Q: The target is a predicted nucleic acid-binding protein with a PIN domain, from Sporomusaceae.

Target sequence: MRLWTYISTRFSHVALDTACFIYVFEDHPSYAGPVQELLQAINAGKIACTSSVLVFLECLVQPYKLENYSAAITCQRFLHLLNINYKAVDERIAVQAACLRATYNVKPMDAIHLATAIASGAKAFVTNDKELKRVANEIAVVILDDYCDEGHQ

Starting nanobody, numbered sequentially along the chain: QVQLQESGGGLVQAGGSLRLSCTVSGRIRSLSTMGWFRQAAGKGREFVAAMIWAINKTYHTDSVKGRFTISKDSAKNTMYLQMNSLKPEDTAVYYCAHDSLVVDVYKEEEYDNWGQGTQVTVSS

A model of the two together, with the target as the first chain:
């Protein structure tokens, strides 16, 4: 089953991990395609999407390290073209992230992303980090690798 | 480095339709910008339509909005321009253009790669 089909039939609102965007930026051979289809559905208004503003931080580190202005500009342009609500980190999200870290021992950035998703009413968090499945009591965790291609089985 | 090949041009009567194709011989990267420009005799090259490949975000100049539709077939590495309700002022050489980045779609100087052009002639 394709990723966007699974998501659109089960969830009206999702949040995306930064890795989703990186796969598209880098033309990842396995994951860029499924993520592109999901982003097309989001842009068509079929699925609501919220992600943390920290997606910009994480996506821009490598271009800035390499002093690659063209890549940095392209990343920002692409993110702004998506029908995604990029939510700022406020005290409510920070406190919720602290609770998630204390309970599930997730890394700080993951905790902020998850807290943002939960605070925004997202019903699923899309990631390829299988370790994040341990927060499944708080929000559905959808692993990209599970939806690459049925033909590879 | 990609290579672009346009096809589908020709002579058509006013009110008629044509579909232009632009086949890409290399890999189209997810963040690619693909565009259609046209050049009438004695004039500069002007923007017609464009798309951001990964997300099907499309752009059209006002004079063709509602009449021309840009689309793609990813499996065939091909971009299309469906031109309906053609007018004599649409007569031009049509070029497809590509850049491997998300660029300002309206600016021809931002596109690195260009096709050879295909003639579209709309008669009264």
């Amino acid at each position: 089953m394709r990723l966007w089909t699974y998501i659109s039939t089960r969830f009206s609102h999702v949040a995306l991990d930064t890795a989703c965007f990186i796969y598209v930026f880098e033309d990842h051979p396995s994951y860029a395609g499924p993520v592109q289809e999901l982003l097309q559905a989001i842009n068509a208004g079929k699925i609501a999407c919220t992600s943390s503003v920290l997606v910009f931080l994480e996506c821009l580190v490598q271009p800035y390290k390499l002093e690659n202005y063209s890549a940095a500009i392209t990343c920002q342009r692409f993110l702004h073209l998506l029908n995604i609500n990029y939510k700022a980190v406020d005290e409510r999200i920070a406190v919720q992230a602290a609770c998630l870290r204390a309970t599930y021992n997730v890394k700080p950035m993951d905790a902020i992303h998850l807290a943002t998703a939960i605070a925004s009413g997202a019903k699923a968090f899309v990631t390829n980090d299988k370790e994040l499945k341990r927060v499944a009591n708080e929000i559905a965790v959808v692993i990209l690798d599970d939806y690459c291609d049925e033909g590879h089985q | 480095q990609v290579q672009l090949q346009e096809s589908g041009g020709g002579l058509v009567q006013a009110g008629g339709s044509l579909r232009l194709s632009c086949t890409v011989s290399g890999r189209i990267r997810s963040l690619s910008t693909m565009g259609w420009f046209r050049q009438a005799a004695g004039k500069g090259r002007e923007f017609v339509a464009a798309m951001i490949w990964a997300i099907n975000k499309t752009y059209h100049t006002d004079s063709v909005k509602g009449r021309f539709t840009i689309s793609k077939d990813s499996a065939k590495n091909t971009m299309y321009l469906q031109m309906n309700s053609l007018k004599p002022e649409d007569t031009a050489v049509y070029y497809c253009a590509h850049d491997s980045l998300v660029v300002d779609v309206y600016k021809e100087e931002e596109y690195d790669n260009w096709g050879q052009g295909t003639q579209v002639t709309v008669s009264s």

Every structure and effect here is computed, and none is measured.

For the binder variant S30T/Y59P, which way does binding move?

A: Predicted binding deteriorates. In the starting design, our first reference, S30 in CDR1 rests against target V24 and hydrogen bonds to target D27 and Q36, while Y59 in CDR2 only grazes target L81. The variant has no reliable pose. Threonine's extra methyl may crowd the site, or proline may distort the backbone.

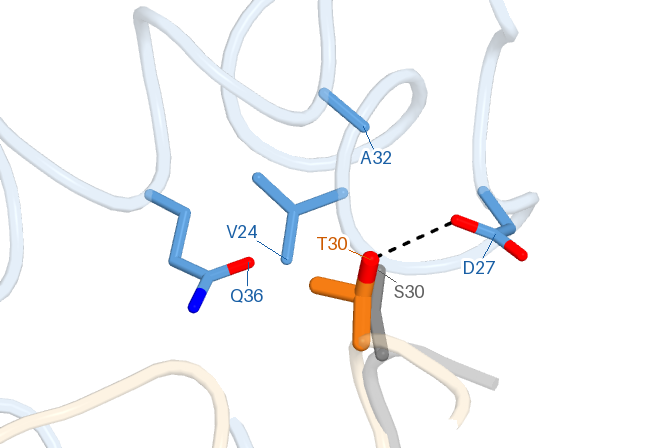
S30T beside target V24, D27 and Q36, with the old side chain gray, the new one orange and target residues blue. Only one of the repeated predictions is pictured each time, with dashes for its possible hydrogen bonds; only those that persist from model to model count as bonds in the text.

Q: What is the effect of S30E/V102T on affinity?

A: Computed affinity decreases. V102 in CDR3 normally lies against target T74, R77 and F78, and threonine makes that contact more polar. Glutamate at binder position 30 would bring a negative charge near target D27. Either could cost, but the new contacts are uncertain.

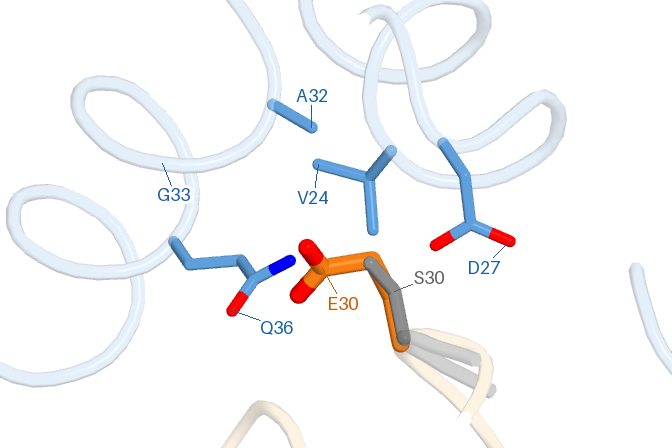
S30E, overlaid on the reference pose, near target V24, D27 and Q36.

Q: With S30D/D104L, is binding tightened or loosened?

A: Loosened, by the look of the prediction, which gives no dependable placement. Aspartate, like glutamate, might repel target D27 where serine offers a hydrogen bond. D104 in CDR3 only brushes target R77, though leucine would remove any charge attraction between them.

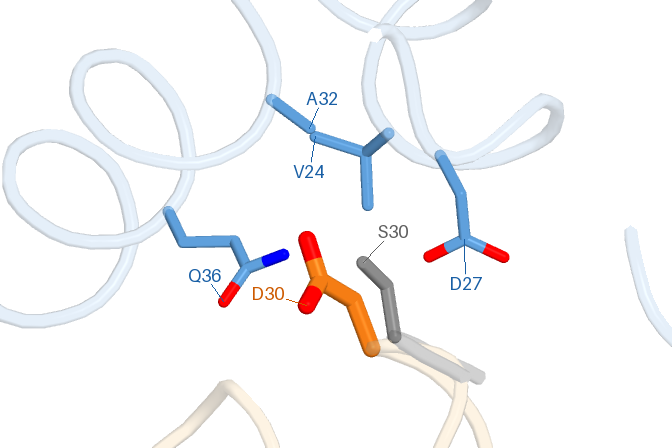
S30D, overlaid on the reference pose, near target V24, D27 and Q36.

Q: Does A54P/I55V/L101F hurt binding?

A: Yes, it is predicted to hurt. In CDR2, A54 touches target Q36 and F78 and hydrogen bonds through its backbone to target Q40, while I55 meets target L39, F78 and L82. Proline could bend this loop, and valine has less reach. Phenylalanine adds bulk where L101 in CDR3 meets target T74. Without a trustworthy pose, these remain guesses.

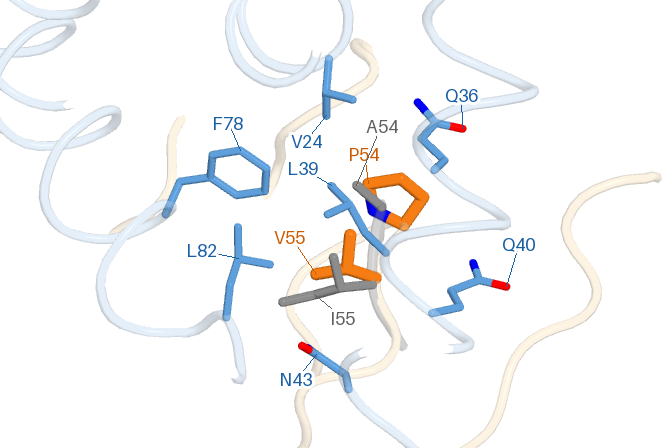
A54P and I55V among target Q36, L39, Q40, F78 and L82.

Q: Does S30G/L31F/N56F leave the target bound more firmly than the reference does?

A: No, less firmly in the model, with no settled pose. Glycine removes the hydroxyl of binder S30. L31 in CDR1 nestles among target F25, T74 and F78, where a rigid ring may fit poorly. N56 in CDR2 has only a marginal contact with target Q40 to lose.

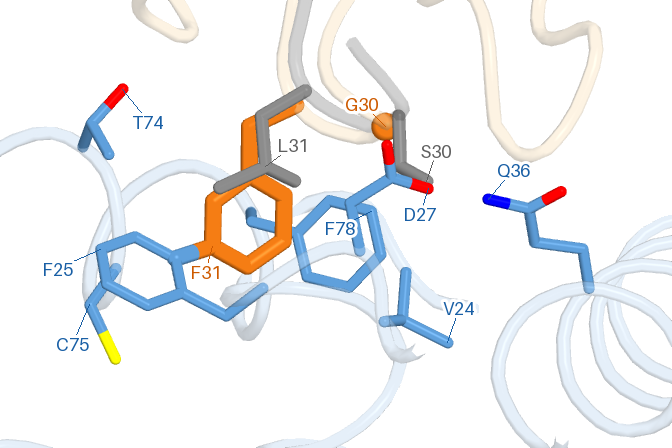
S30G and L31F with target F25, D27, Q36, T74 and F78.

Q: In which direction does R27F/S30T shift binding?

A: Modelled binding deteriorates. R27 in CDR1 hydrogen bonds to the backbone of target D27, which a phenylalanine side chain cannot do. Threonine again appears at binder position 30 in a losing variant, but the pose is unclear and neither change is isolated.

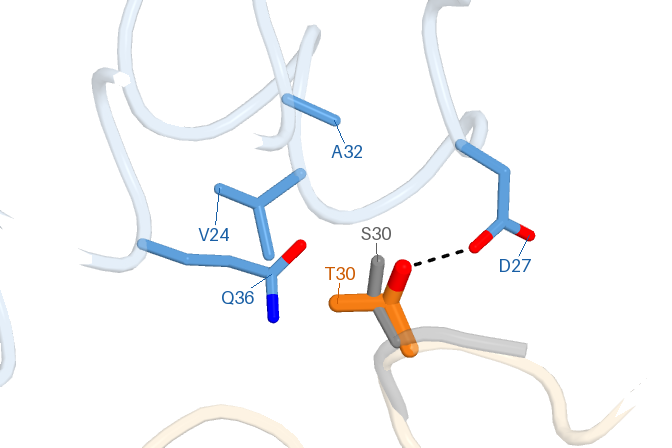
S30T next to target V24, D27, A32 and Q36.

Q: How does R29H/N56G/K57R affect affinity?

A: Expected affinity decreases. R29 in CDR1 forms a salt bridge with target D27, which the shorter, mostly neutral histidine is unlikely to keep. Binder N56 and K57 have little or no steady contact here, so suspicion falls on the salt bridge, although the variant cannot be placed reliably.

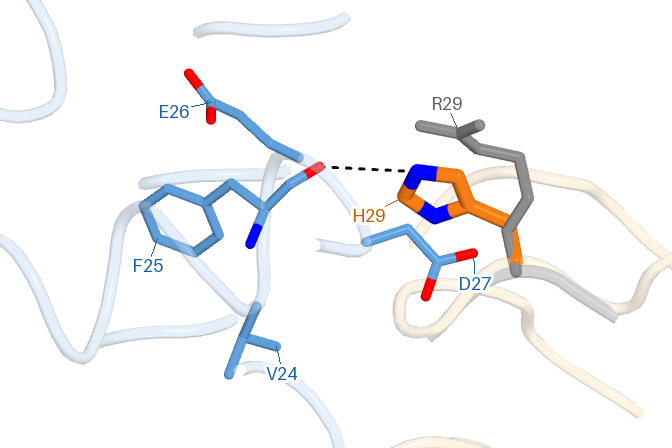
R29H near target V24, F25, E26 and D27.

Q: Does S30G/L31K/Y59F tighten or loosen binding?

A: It appears to loosen it in the prediction. Lysine would put a charge where binder L31 meets target F25 and F78, and glycine again removes the serine hydroxyl. Binder Y59 is peripheral. No convincing pose emerges to confirm either explanation.

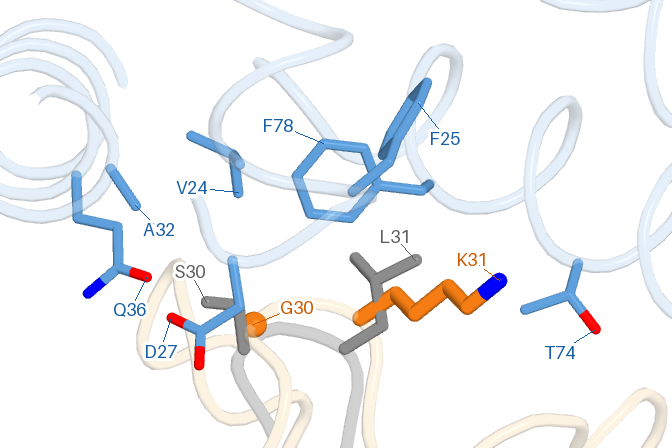
S30G and L31K beside target F25, D27, Q36 and F78.

Q: Is binding hurt by L31M/V102I?

A: No, it is predicted to help greatly, and this becomes the reference. Binder M31 keeps leucine's contacts with target F25, T74 and F78 and also reaches V24. Binder I102 keeps valine's contacts, adding target L81 and a backbone hydrogen bond to target T74. Binder I55 slips off target F78. Flexible methionine and slightly larger isoleucine probably fill this hydrophobic patch better, though their contributions cannot be separated.

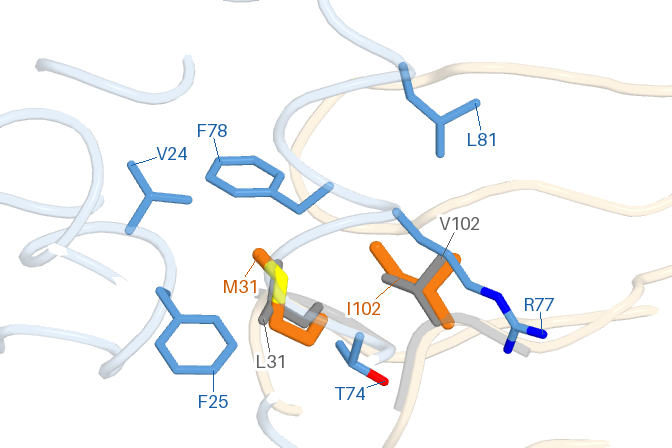
L31M and V102I against target V24, F25, T74, R77, F78 and L81.

Q: Is the target held more firmly with I52Y/I55L than with the reference?

A: No, less firmly, as computed. In CDR2, Y52 settles on target L81, which isoleucine only skims, and L55 adds target F78. Binder K57 also gains target L81. However, binder S30 and M31 lose their packing against target V24, and I102 loses target L81. Reshaping CDR2 may pull the other loops out of position.

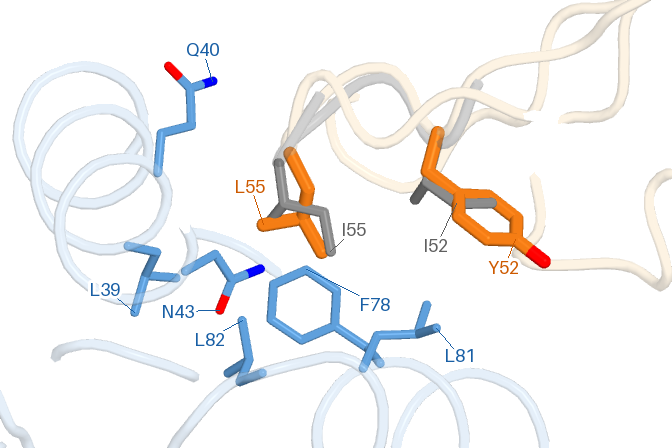
I52Y and I55L near target L39, F78, L81 and L82.

Q: For Y59F/D99S/V103I, what is the direction of any change in binding?

A: Predicted binding improves, and all three changes join the reference. Their own contacts do not explain it: binder positions 59 and 103 still just graze target L81 and R77, respectively, and position 99 in CDR3 has no steady contact either way. The effect may be indirect. Binder I52 gains target L81 and I55 gains target L39 and F78, while L101 eases off target T74 and I102 off target L81.

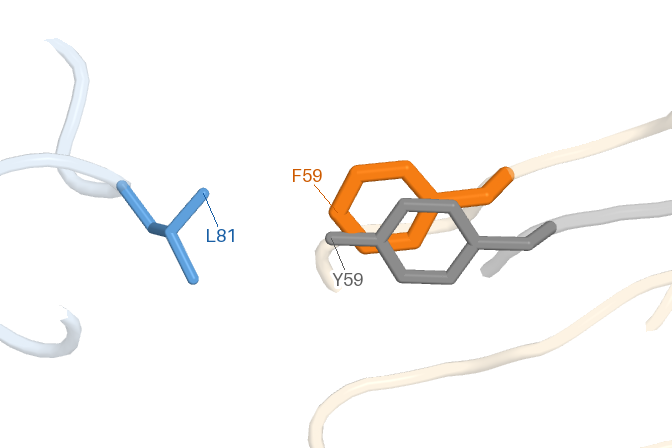
Y59F beside target L81.

Q: What does M31L/K57N do to affinity?

A: Modelled affinity decreases. Binder L31 retains target F25, T74 and F78, but both it and S30 lose their packing against target V24. In CDR2, N57 trades lysine's packing against target L81 for hydrogen bonds to target N43 and the L81 backbone, and binder I102 regains target L81. The new contacts apparently do not repay what is lost.

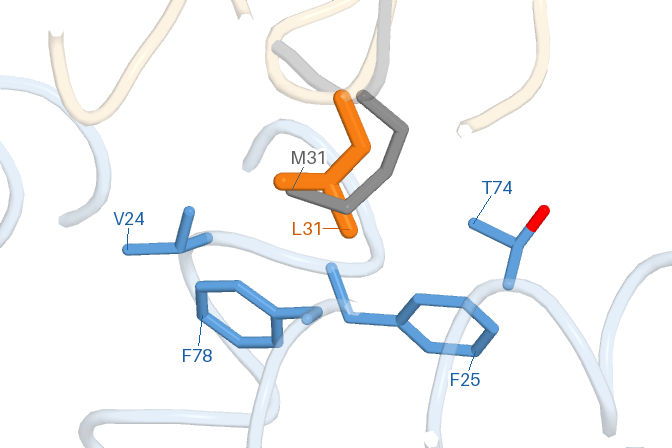
M31L among target V24, F25, T74 and F78.

Q: With S30M/A54N, is binding tighter or looser?

A: Much looser, going by the prediction, and the pose is unresolved. Methionine cannot replace the hydrogen bonds from serine's hydroxyl near target D27 and Q36. Asparagine adds bulk where binder A54 sits close to target Q36 and Q40. Both sites may have little spare room.

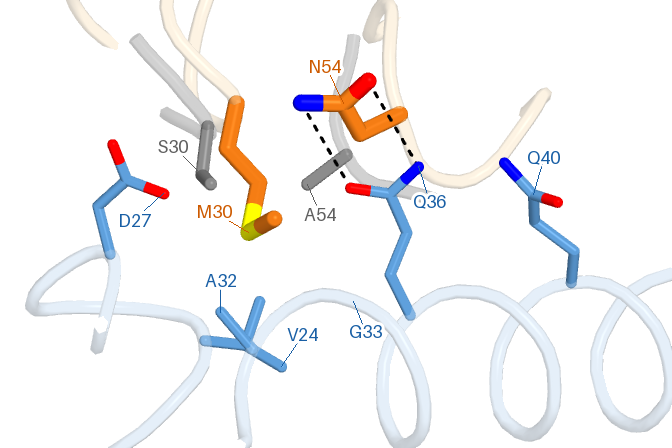
S30M and A54N with target V24, D27, Q36 and Q40.

Q: Does M31I/I102G hurt binding?

A: Yes, predicted binding suffers badly, with no credible pose. Glycine strips away the side chain lying on target T74, R77 and F78 and may slacken CDR3. Isoleucine branches near the backbone and may fit beside target F25 and F78 less readily than methionine.

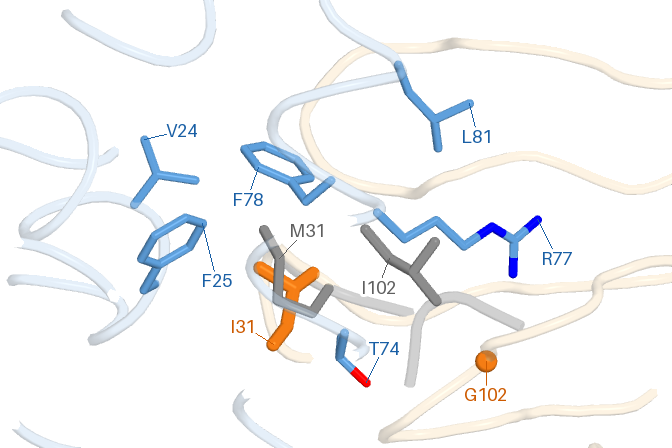
M31I and I102G facing target F25, T74, R77 and F78.

Q: Compared with the reference, does S30Y/I55V/L101W grip the target more firmly?

A: No, far less firmly in the model. Binder Y30 spreads over target V24, D27, A32 and Q36 but makes none of serine's hydrogen bonds. Binder V55 keeps only target L82, losing L39, F78, L81 and a backbone hydrogen bond to N43. The backbone bond from binder A54 moves from target Q40 to Q36. Binder W101 does cover target S70, A71 and T74, but that seems poor compensation.

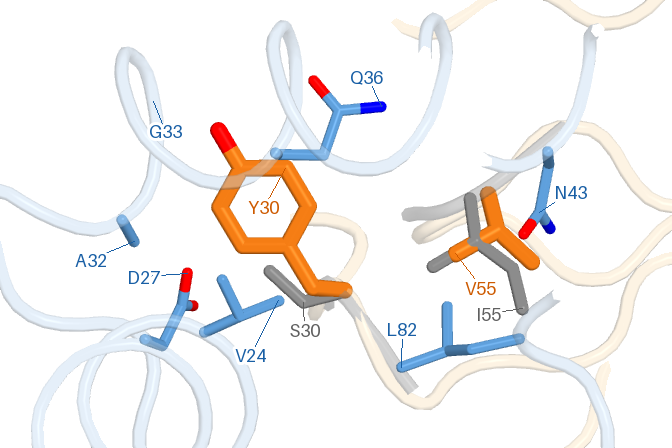
S30Y and I55V near target V24, D27, Q36, N43 and L82.

Q: Which way does binding go with S30R/A54G/N56L?

A: Computed binding deteriorates sharply. Arginine might complement target D27 in charge, yet it is probably too long for serine's place. Glycine removes the methyl against target Q36, and leucine replaces binder N56, which now rests on the polar target Q40. The variant's own contacts cannot be established.

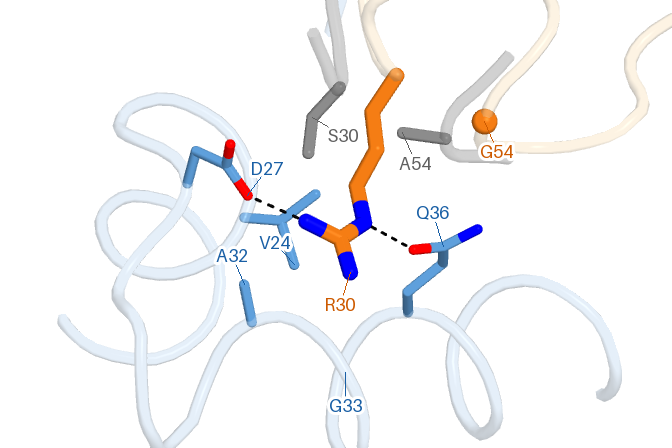
S30R and A54G beside target V24, D27 and Q36.

Q: How does affinity respond to L101S/D104E?

A: Predicted affinity increases, making this the reference. Binder L101 only skims target S70 and T74, as D104 does target R77, and neither replacement makes steady contact. Elsewhere, binder S30 gains a hydrogen bond to the backbone of target V24, and I103 settles against target R77. Binder M31 loses target V24, and I102 its backbone bond to target T74. Shedding an underused hydrophobic side chain may let CDR3 sit more comfortably, but the contacts give no direct explanation.

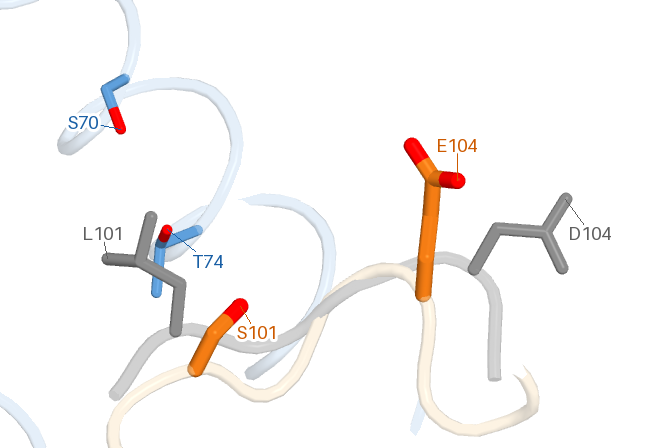
L101S and D104E with target S70 and T74.

Q: Is binding tightened or loosened by S30N/M31P?

A: Loosened, judging by the model. Binder N30 still hydrogen bonds to target Q36 and the V24 backbone, but merely touches D27. Binder P31 keeps target T74 and loses F25 and F78. Giving up the aromatic packing and the bond to the acid plausibly explains the decline.

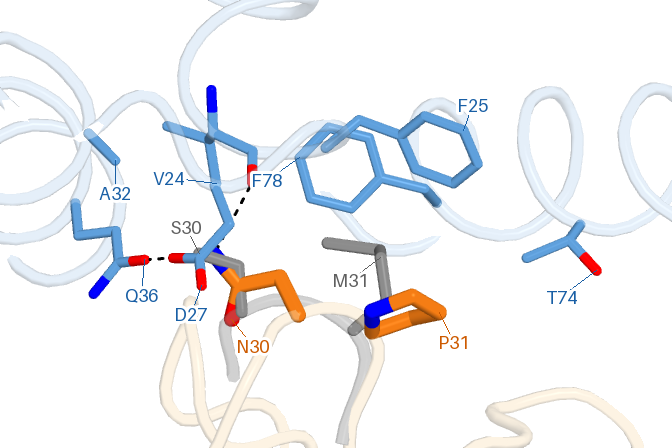
S30N and M31P among target V24, F25, D27, Q36, T74 and F78.

Q: Which design comes out best overall?

A: The one carrying L31M/Y59F/D99S/L101S/V102I/V103I/D104E. It is predicted to bind far better than the start, with a confidently modelled interface.

Its sequence: QVQLQESGGGLVQAGGSLRLSCTVSGRIRSMSTMGWFRQAAGKGREFVAAMIWAINKTFHTDSVKGRFTISKDSAKNTMYLQMNSLKPEDTAVYYCAHSSSIIEVYKEEEYDNWGQGTQVTVSS

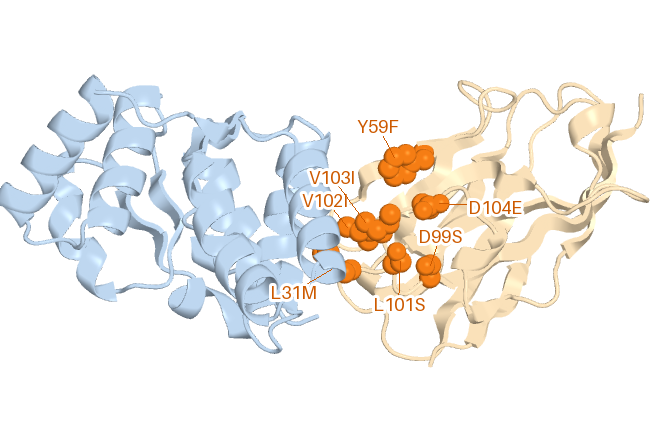
The final complex, with the target pale blue, the binder pale orange and side chains that differ from the start as orange spheres.

Q: What does this target want from a binder?

A: The predictions favor medium-sized, nonaromatic hydrophobic side chains on its helical surface. Binder M31 covers target F25, T74 and F78; binder I55 covers target L39, F78, L81 and L82; and binder I102 covers target T74, R77 and F78. Binder I103 adds target I73 and R77. Backbone hydrogen bonds tie CDR2 to target Q40 and N43, and CDR3 to target R77.

At the polar edge, they favor binder R27 and R29 forming salt bridges with target D27, a small serine at binder position 30 bonding to target V24, D27 and Q36, and a compact alanine at binder position 54. Binder positions 99, 101 and 104 make no steady contact and can be polar.

They disfavor replacing binder S30 or A54, shortening binder I55, stripping binder I102 to glycine, and putting a charge, an aromatic ring or proline at binder position 31. Because every variant combines changes, each of these preferences is an inference.